Recognition of an N-acetyltransferase domain protein by a minibinder

The target was an N-acetyltransferase domain-containing protein from Flavobacteriales.

Target sequence: MIYLRNLTIDDFDYLNSVENNKSFWKYSYQNKNYSKEDLIKFIYDSQLPLEQTNQIRFVICKTETDEPLGFIDLFEINFTKSQAGISILISNSENRSRGYGKLSVKKICEYARKELKIKNLYCNISIDNILSLNFFKSVGFKEISKNNNLYVSSIDNHQESIIQMKCI

Starting binder: MRFYFYLNLLLNFKRRGFSGLRYYFFMRELRELMKEESGEDEEEVEREIQRLRDFFVEVYVSQV

Computed backbone of the complex, before any changes:
């Protein structure tokens, strides 16, 4: 089974190894390594009151071994609209498809509802990221828009395809 | 200030999926760009950031 815990400075080596691993950058636009100073600042900022940062990162841990399995985040927390974005990363492929992600989403939904009074969680998944799309559907998210970006500027005259999904 | 320019940067960022860590650093970079435009007027930067967040939530998320 798994539990969620707050990110602390003791997680630096793990955070650094995961976030500077280029294999995870495919569906996240990242093109350079994070510095030690930047990651340390992120860790300390992640412990500030949510009203200041509007985000929190949890470490997903295996109960039997305390082994870190990945991260699950709330971001763009909006208390007035009772909404937040969600993202999840299971760091090793060997740990994927074992139900850890589903359990993590269940736990963060309970946290968001009970502790933050946030009722609506959403995610934005690139249309090409089939594994992530299927995962969120399997945990109860429903597609609300495949292509909801109708904004067009004269500089950026094309539509991008994203899928917004909401947890009921 | 160039609201639609910053909005387009945010939309392009969000089109690729992201973690909370990527969001944290993206927003820091966005704030720095706005500081340069505003002449280091941090109060104006924070007002613009709040406009972007409210617009994105109202237009792209809150349709339920």
């Amino acid at each position: 089974m798994i539990y969620l815990r707050n990110l602390t400075i003791d997680d630096f080596d793990y955070l650094n190894s995961v976030e500077n691993n280029k294999s995870f950058w495919k569906y996240s636009y990242q093109n350079k390594n994070y510095s030690k100073e930047d990651l340390i600042k992120f860790i300390y900022d992640s412990q500030l009151p949510l009203e200041q940062t509007n985000q929190i990162r949890f470490v997903i841990c295996k109960t039997e071994t305390d082994e870190p399995l990945g991260f699950i985040d709330l971001f763009e927390i909006n208390f007035t609209k009772s909404q937040a974005g969600i993202s999840i990363l299971i760091s090793n492929s060997e740990n994927r498809s074992r139900g850890y992600g589903k359990l993590s989403v269940k736990k963060i939904c309970e946290y968001a509802r009970k502790e933050l009074k946030i009722k609506n969680l959403y995610c934005n998944i690139s249309i090409d990221n089939i594994l992530s799309l299927n995962f969120f559907k399997s945990v109860g998210f429903k597609e609300i828009s495949k292509n909801n970006n109708l904004y067009v500027s004269s500089i950026d005259n094309h539509q991008e395809s994203i899928i917004q999904m909401k947890c009921i | 200030m160039r609201f639609y320019f910053y909005l387009n940067l945010l939309l392009n960022f969000k089109r690729r999926g992201f973690s909370g860590l990527r969001y944290y650093f993206f927003m820091r970079e966005l704030r720095e760009l706005m500081k340069e435009e505003s002449g280091e007027d941090e109060e104006e930067v924070e007002r613009e950031i709040q406009r972007l967040r409210d617009f994105f939530v109202e237009v792209y998320v809150s349709q339920v």

All structures and binding effects described here were computed and would need to be tested by experiment.

The first mutant, Tyr4Leu + Gly20Val, was predicted to bind more weakly than the starting design. Binder Tyr4 had no lasting target contact, whereas the backbone of Gly20 had hydrogen-bonded to target Gln55 and Asp73. A branched side chain may have crowded that close approach, but the mutant could not be placed reliably on the target.

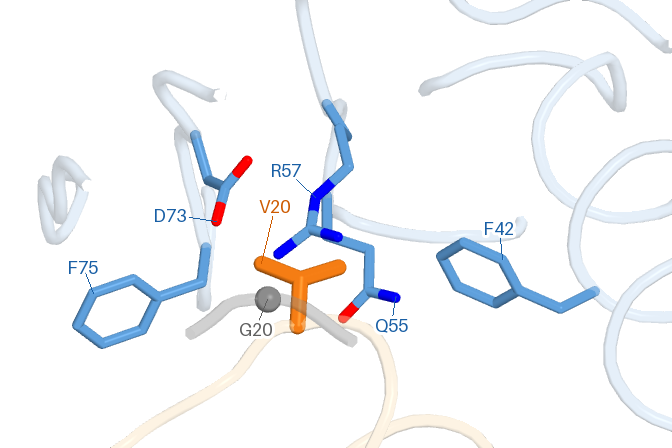
Gly20Val near target Gln55, Asp73 and Phe75, with the old residue in gray, the new in orange and the target's residues in blue. These views use one predicted model apiece and draw its polar contacts as dashes; some don't hold up in repeat predictions, and the text doesn't count them.

Asn12Glu + Leu21Glu + Tyr24Arg was predicted to destabilize the complex severely. In the binder's second helix, Leu21 had nestled against target Leu15, Glu19, Tyr34 and Phe42, while Tyr24 lay on Phe42 and hydrogen-bonded to Asp45. Asn12 was peripheral. No dependable binding mode emerged, perhaps because charged groups were ill suited to this largely nonpolar patch.

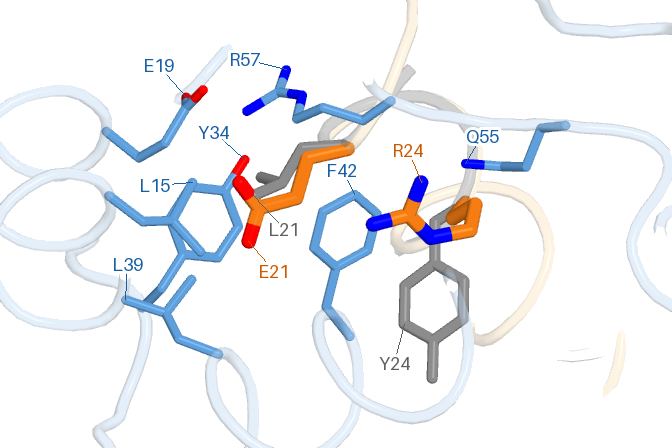
Leu21Glu + Tyr24Arg, overlaid on the earlier design's pose, near target Glu19, Tyr34 and Phe42.

For Lys14Met + Arg22Gln, the predicted effect was positive, and this mutant became the incumbent. Binder Gln22 kept the arginine's hydrogen bond to target Gln30 and added one to Ser28, while position 14 remained marginal. The backbone of binder Gly17 also bonded to target Tyr27 and Ser126. Better seating of that loop may have outweighed contacts lost by binder Gly20 and Arg53.

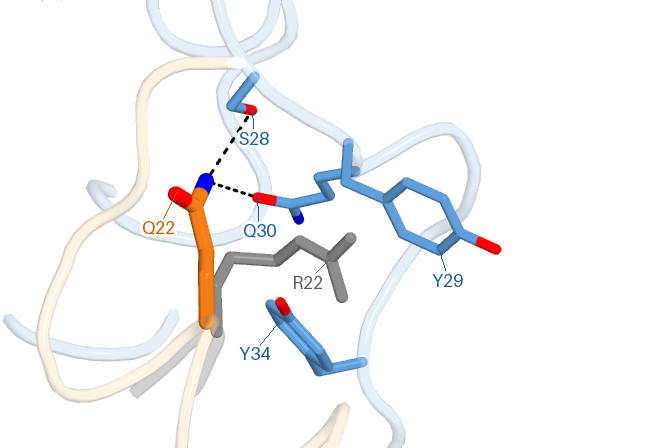
Arg22Gln beside target Ser28, Tyr29 and Gln30.

Gly20His + Tyr24Ser was predicted to bind much more weakly. The histidine reached target Phe42, Gln55, Asp73 and Phe75, but the serine lost the tyrosine's hydrogen bond to Asp45, and neighboring binder Leu21 lost its backbone bond to Asp73. The new contacts apparently did not make up for removing an aromatic ring, filling a tight space, or both.

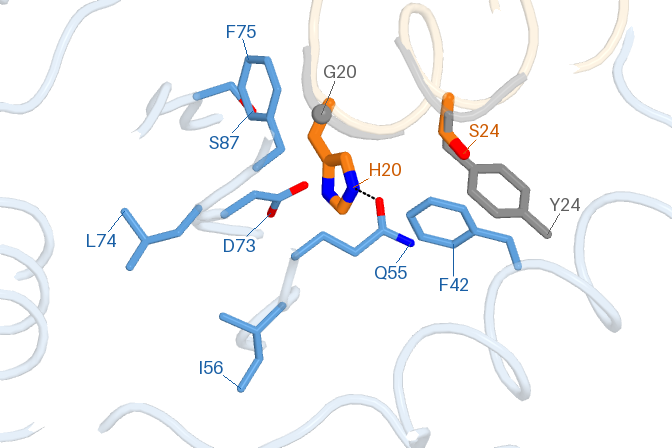
Gly20His + Tyr24Ser among target Phe42, Gln55, Asp73 and Phe75.

The predicted effect of Leu11Val + Gln22Tyr was negative. The shorter valine only grazed target Leu150, against which the leucine had rested. The tyrosine spread over target Tyr29, Gln30 and Tyr34 but lacked the glutamine's bond to Ser28. The binder shifted and its Gly17 lost its backbone bonds, suggesting that the extra bulk came at a cost to the loop.

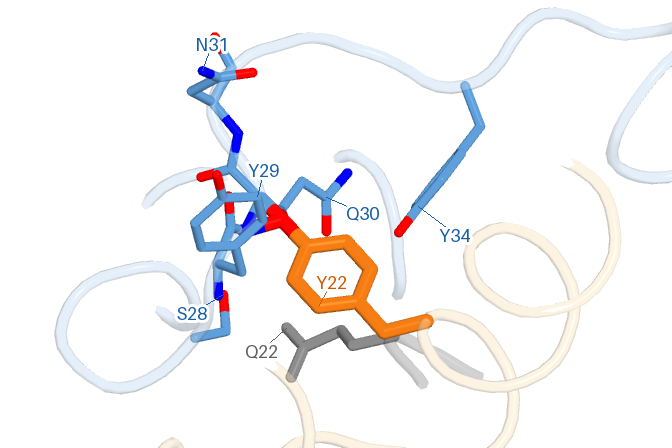
Gln22Tyr beside target Tyr29, Gln30 and Tyr34.

Gly17Ser + Leu21Lys was predicted to destabilize the complex greatly. The serine bonded to the backbone of target Tyr27 and Asn124, replacing the glycine's bonds. The lysine formed a salt bridge with target Glu19 and still lay against Tyr34 and Phe42. Partly burying a charge carries a desolvation cost that may have exceeded the ion pair's value, although the serine could also have contributed.

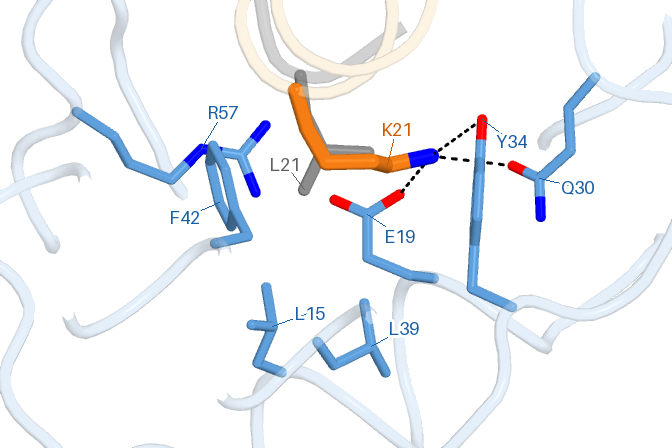
Leu21Lys among target Glu19, Tyr34 and Phe42.

Much weaker binding was predicted for Arg15Met + Arg16Leu + Arg28Phe. Salt bridges from binder Arg16 to target Glu160 and from binder Arg28 to target Asp38 disappeared. Instead, Met15 met target Asn148 and Ile162, Leu16 retained Tyr29, and Phe28 leaned on Lys41. Nonpolar contacts seemed a poor exchange for three positive charges facing an acidic neighborhood.

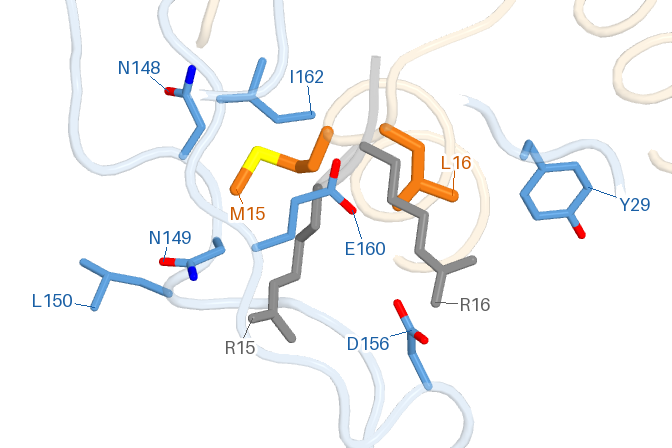
Arg15Met + Arg16Leu near target Tyr29, Asn148, Glu160 and Ile162.

Arg16Leu + Leu21Met + Phe25Tyr had a negative predicted effect. Binder position 16 again lost target Glu160, while Met21 occupied much the same site as the leucine. Tyr25 hydrogen-bonded to the backbone of target Asp38 but gave up the phenylalanine's contacts with Leu39 and Phe42. Its hydroxyl may have drawn the ring away from nonpolar partners.

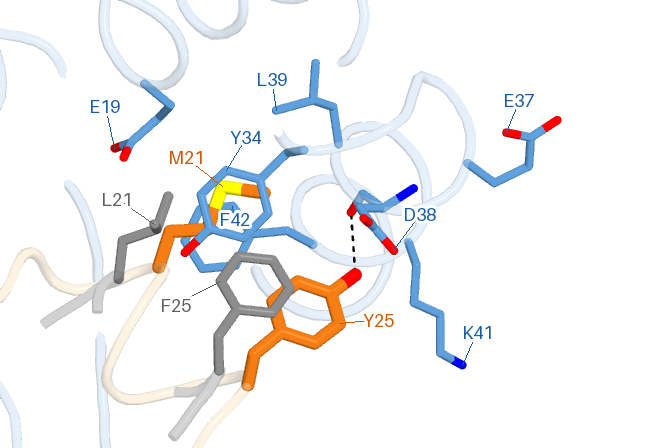
Leu21Met + Phe25Tyr near target Tyr34, Asp38, Leu39 and Phe42.

Met14Pro + Ser19Arg + Phe25Leu was predicted to destabilize the complex. Binder Arg19 formed a salt bridge with target Glu19, which the short serine had not reached. However, Leu25 lost target Leu39 and Phe42, and the binder moved, breaking the backbone bonds of its Gly17. Proline, which interrupts helical hydrogen bonding, may also have disturbed the first helix.

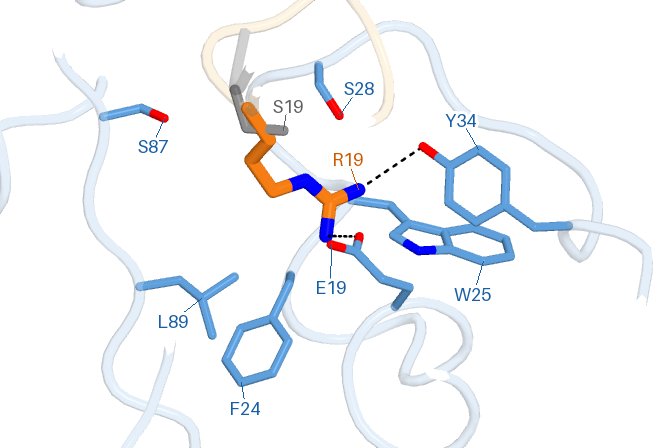
Ser19Arg near target Glu19, Ser87 and Leu89.

Ser19Arg + Arg31Gln + Val57Ala was predicted to bind more tightly and replaced the incumbent. Binder Arg19 again paired with target Glu19 and now also lay along Ser87 and Leu89, despite the nearby positive charge of target Arg57. Binder Ala57 exchanged the valine's contact with target Lys81 for a backbone bond to Gln83, and position 31 stayed clear of the target. The arginine plausibly helped, with its benefit masked by the other mutations in the previous mutant.

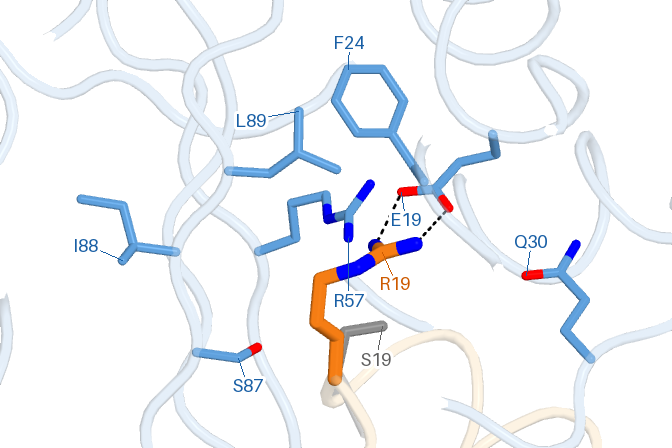
Ser19Arg among target Glu19, Arg57, Ser87 and Leu89.

For Arg16Tyr + Arg19Ile, the predicted effect was strongly negative. The tyrosine kept target Ser28 and added Tyr29, but the isoleucine retained only Ser87, losing Leu89 and the salt bridge to Glu19. This was consistent with binder position 19 needing both reach and positive charge, though both arginines were removed together.

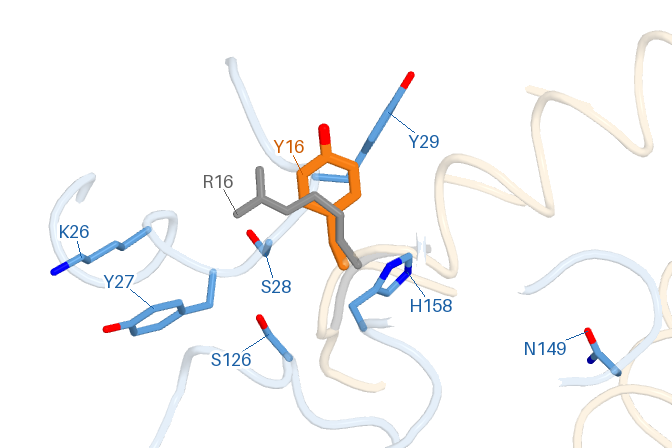
Arg16Tyr beside target Ser28 and Tyr29.

Glu29Trp + Phe56Leu + Tyr60Phe was predicted to bind more weakly. In the binder's third helix, Leu56 kept target Glu76 but lost Tyr122, while position 60 remained at the fringe. Position 29 had no persistent contact before or after. The binder shifted, possibly because the leucine could not span the surface the phenylalanine had covered.

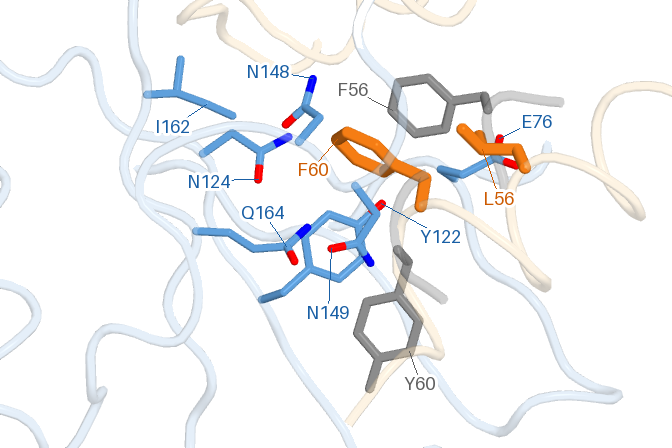
Phe56Leu + Tyr60Phe near target Glu76, Tyr122 and Asn124.

Arg16Ser + Gly17Gln + Gln63Thr was predicted to leave binding essentially unchanged, so the incumbent stayed. Ser16 lost target Ser28, while Gln17 lay against target Tyr27, Asn124 and Ile125 and bonded to the backbone of Ser126. Position 63 remained unengaged. In a shifted pose, binder Met14 gained contacts and Phe18 lost some, so the changes may have canceled.

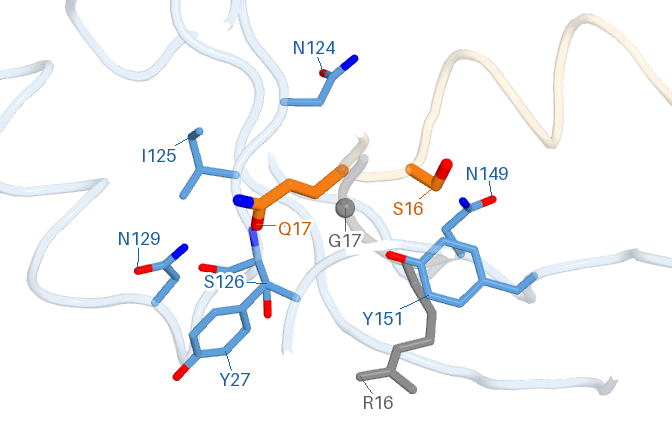
Arg16Ser + Gly17Gln near target Tyr27, Asn124, Ile125 and Ser126.

Arg15Gly + Gly17Pro + Tyr60Leu was predicted to stabilize the complex and became the new incumbent. Position 15 lost its backbone bond to target Asn149, and Pro17 traded the glycine's hydrogen bonds for packing against target Ile125 and Ser126. Leu60 settled on target Gln83 and Tyr122, where the tyrosine had been peripheral. The binder moved, bringing its Met14 onto target Phe75 and Glu76. A flexible glycine and a rigid proline may together have reshaped the loop, but no single mutation could be credited.

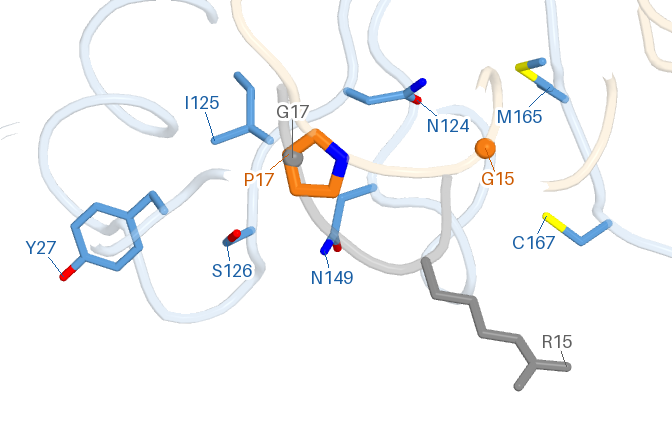
Arg15Gly + Gly17Pro near target Asn124, Ile125 and Ser126.

The predicted effect of Arg19Lys + Leu21Ala + Ala57Val was negative. The lysine preserved the links to target Glu19 and Gln30 but not the arginine's bonds to Ser28 and the Phe24 backbone. Of the leucine's partners, Ala21 kept only target Phe42. Val57 added target Asn78, apparently too little to offset a thinner hydrogen-bond network and an underfilled nonpolar site.

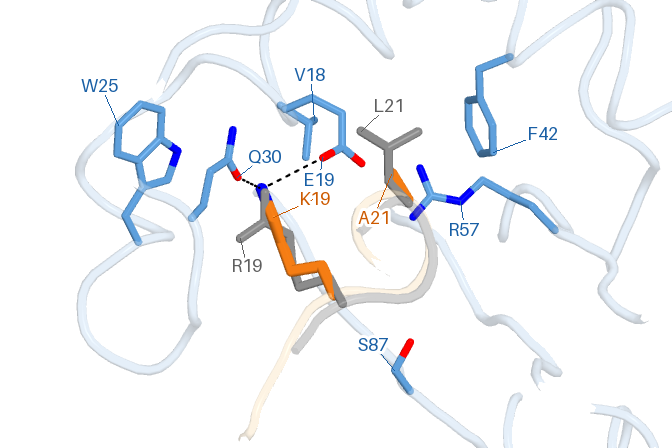
Arg19Lys + Leu21Ala near target Glu19, Gln30 and Phe42.

Arg16Gln + Gln31Arg + Gln63Arg had a roughly neutral predicted effect and was not retained. Gln16 gained target Tyr29 and Arg63 hydrogen-bonded to target Gln164, while position 31 still made no lasting contact. The replaced residues had scarcely engaged the target, and additions at the rim seemed to count for little.

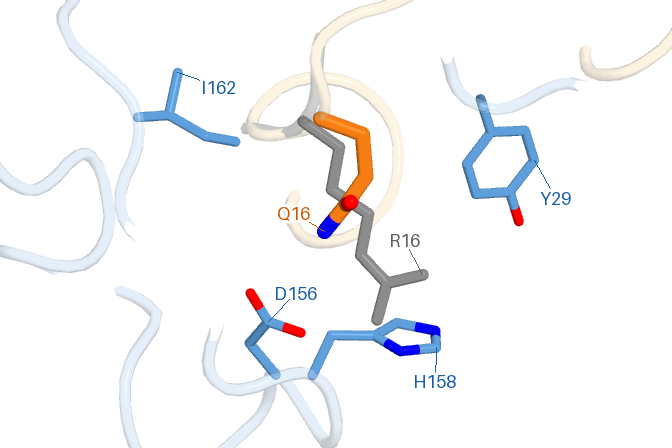
Arg16Gln beside target Tyr29.

Asn12Asp + Glu58Asp + Val61Arg was predicted to bind about as tightly as the incumbent, which was kept. Asp12 only brushed the target, and Asp58 preserved the glutamate's salt bridge to target Lys81. Arg61 reached target Gln83 as binder Leu60 lost it, and also approached the like charge of Lys81, probably leaving no net gain.

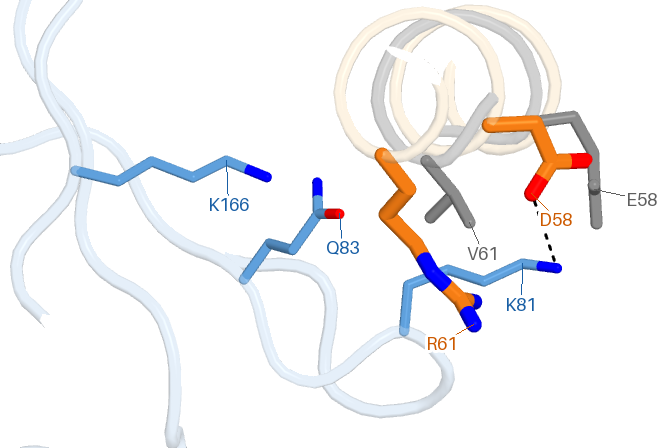
Glu58Asp + Val61Arg beside target Lys81 and Gln83.

The best design therefore carried Lys14Met + Arg15Gly + Gly17Pro + Ser19Arg + Arg22Gln + Arg31Gln + Val57Ala + Tyr60Leu. It was predicted to bind far more tightly than the starting binder, through a confidently modeled interface.

Final binder: MRFYFYLNLLLNFMGRPFRGLQYYFFMRELQELMKEESGEDEEEVEREIQRLRDFFAEVLVSQV

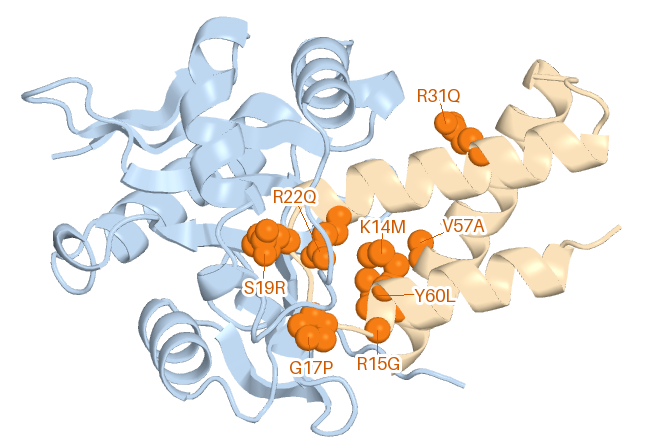
The final complex, with the target in pale blue, the binder in pale orange and side chains that differ from the start as orange spheres.

Because mutations came in groups, the preferences of individual positions remained inferences. The predictions favored a nonpolar and aromatic face on the binder's second helix: Leu21 against target Tyr34, Leu39 and Phe42, Tyr24 on Phe42 and Asp45, and Phe25 on Tyr34 and Asp38, with glycine at position 20. In the preceding loop they favored Arg19, whose long, charged side chain joined target Glu19 to a hydrogen-bond network, and Pro17 accompanied by Gly15. Binder Met14, Phe18 and Tyr23 gathered around target Phe75. On the third helix, the favored design set Phe56 and Leu60 against target Tyr122, Arg53 opposite Glu76, and an acidic residue at 58 opposite Lys81. The predictions disfavored mutants with bulk at binder position 20, charge at 21 or 24, smaller side chains at 21, 24, 25 or 56, or a nonpolar replacement for Arg19.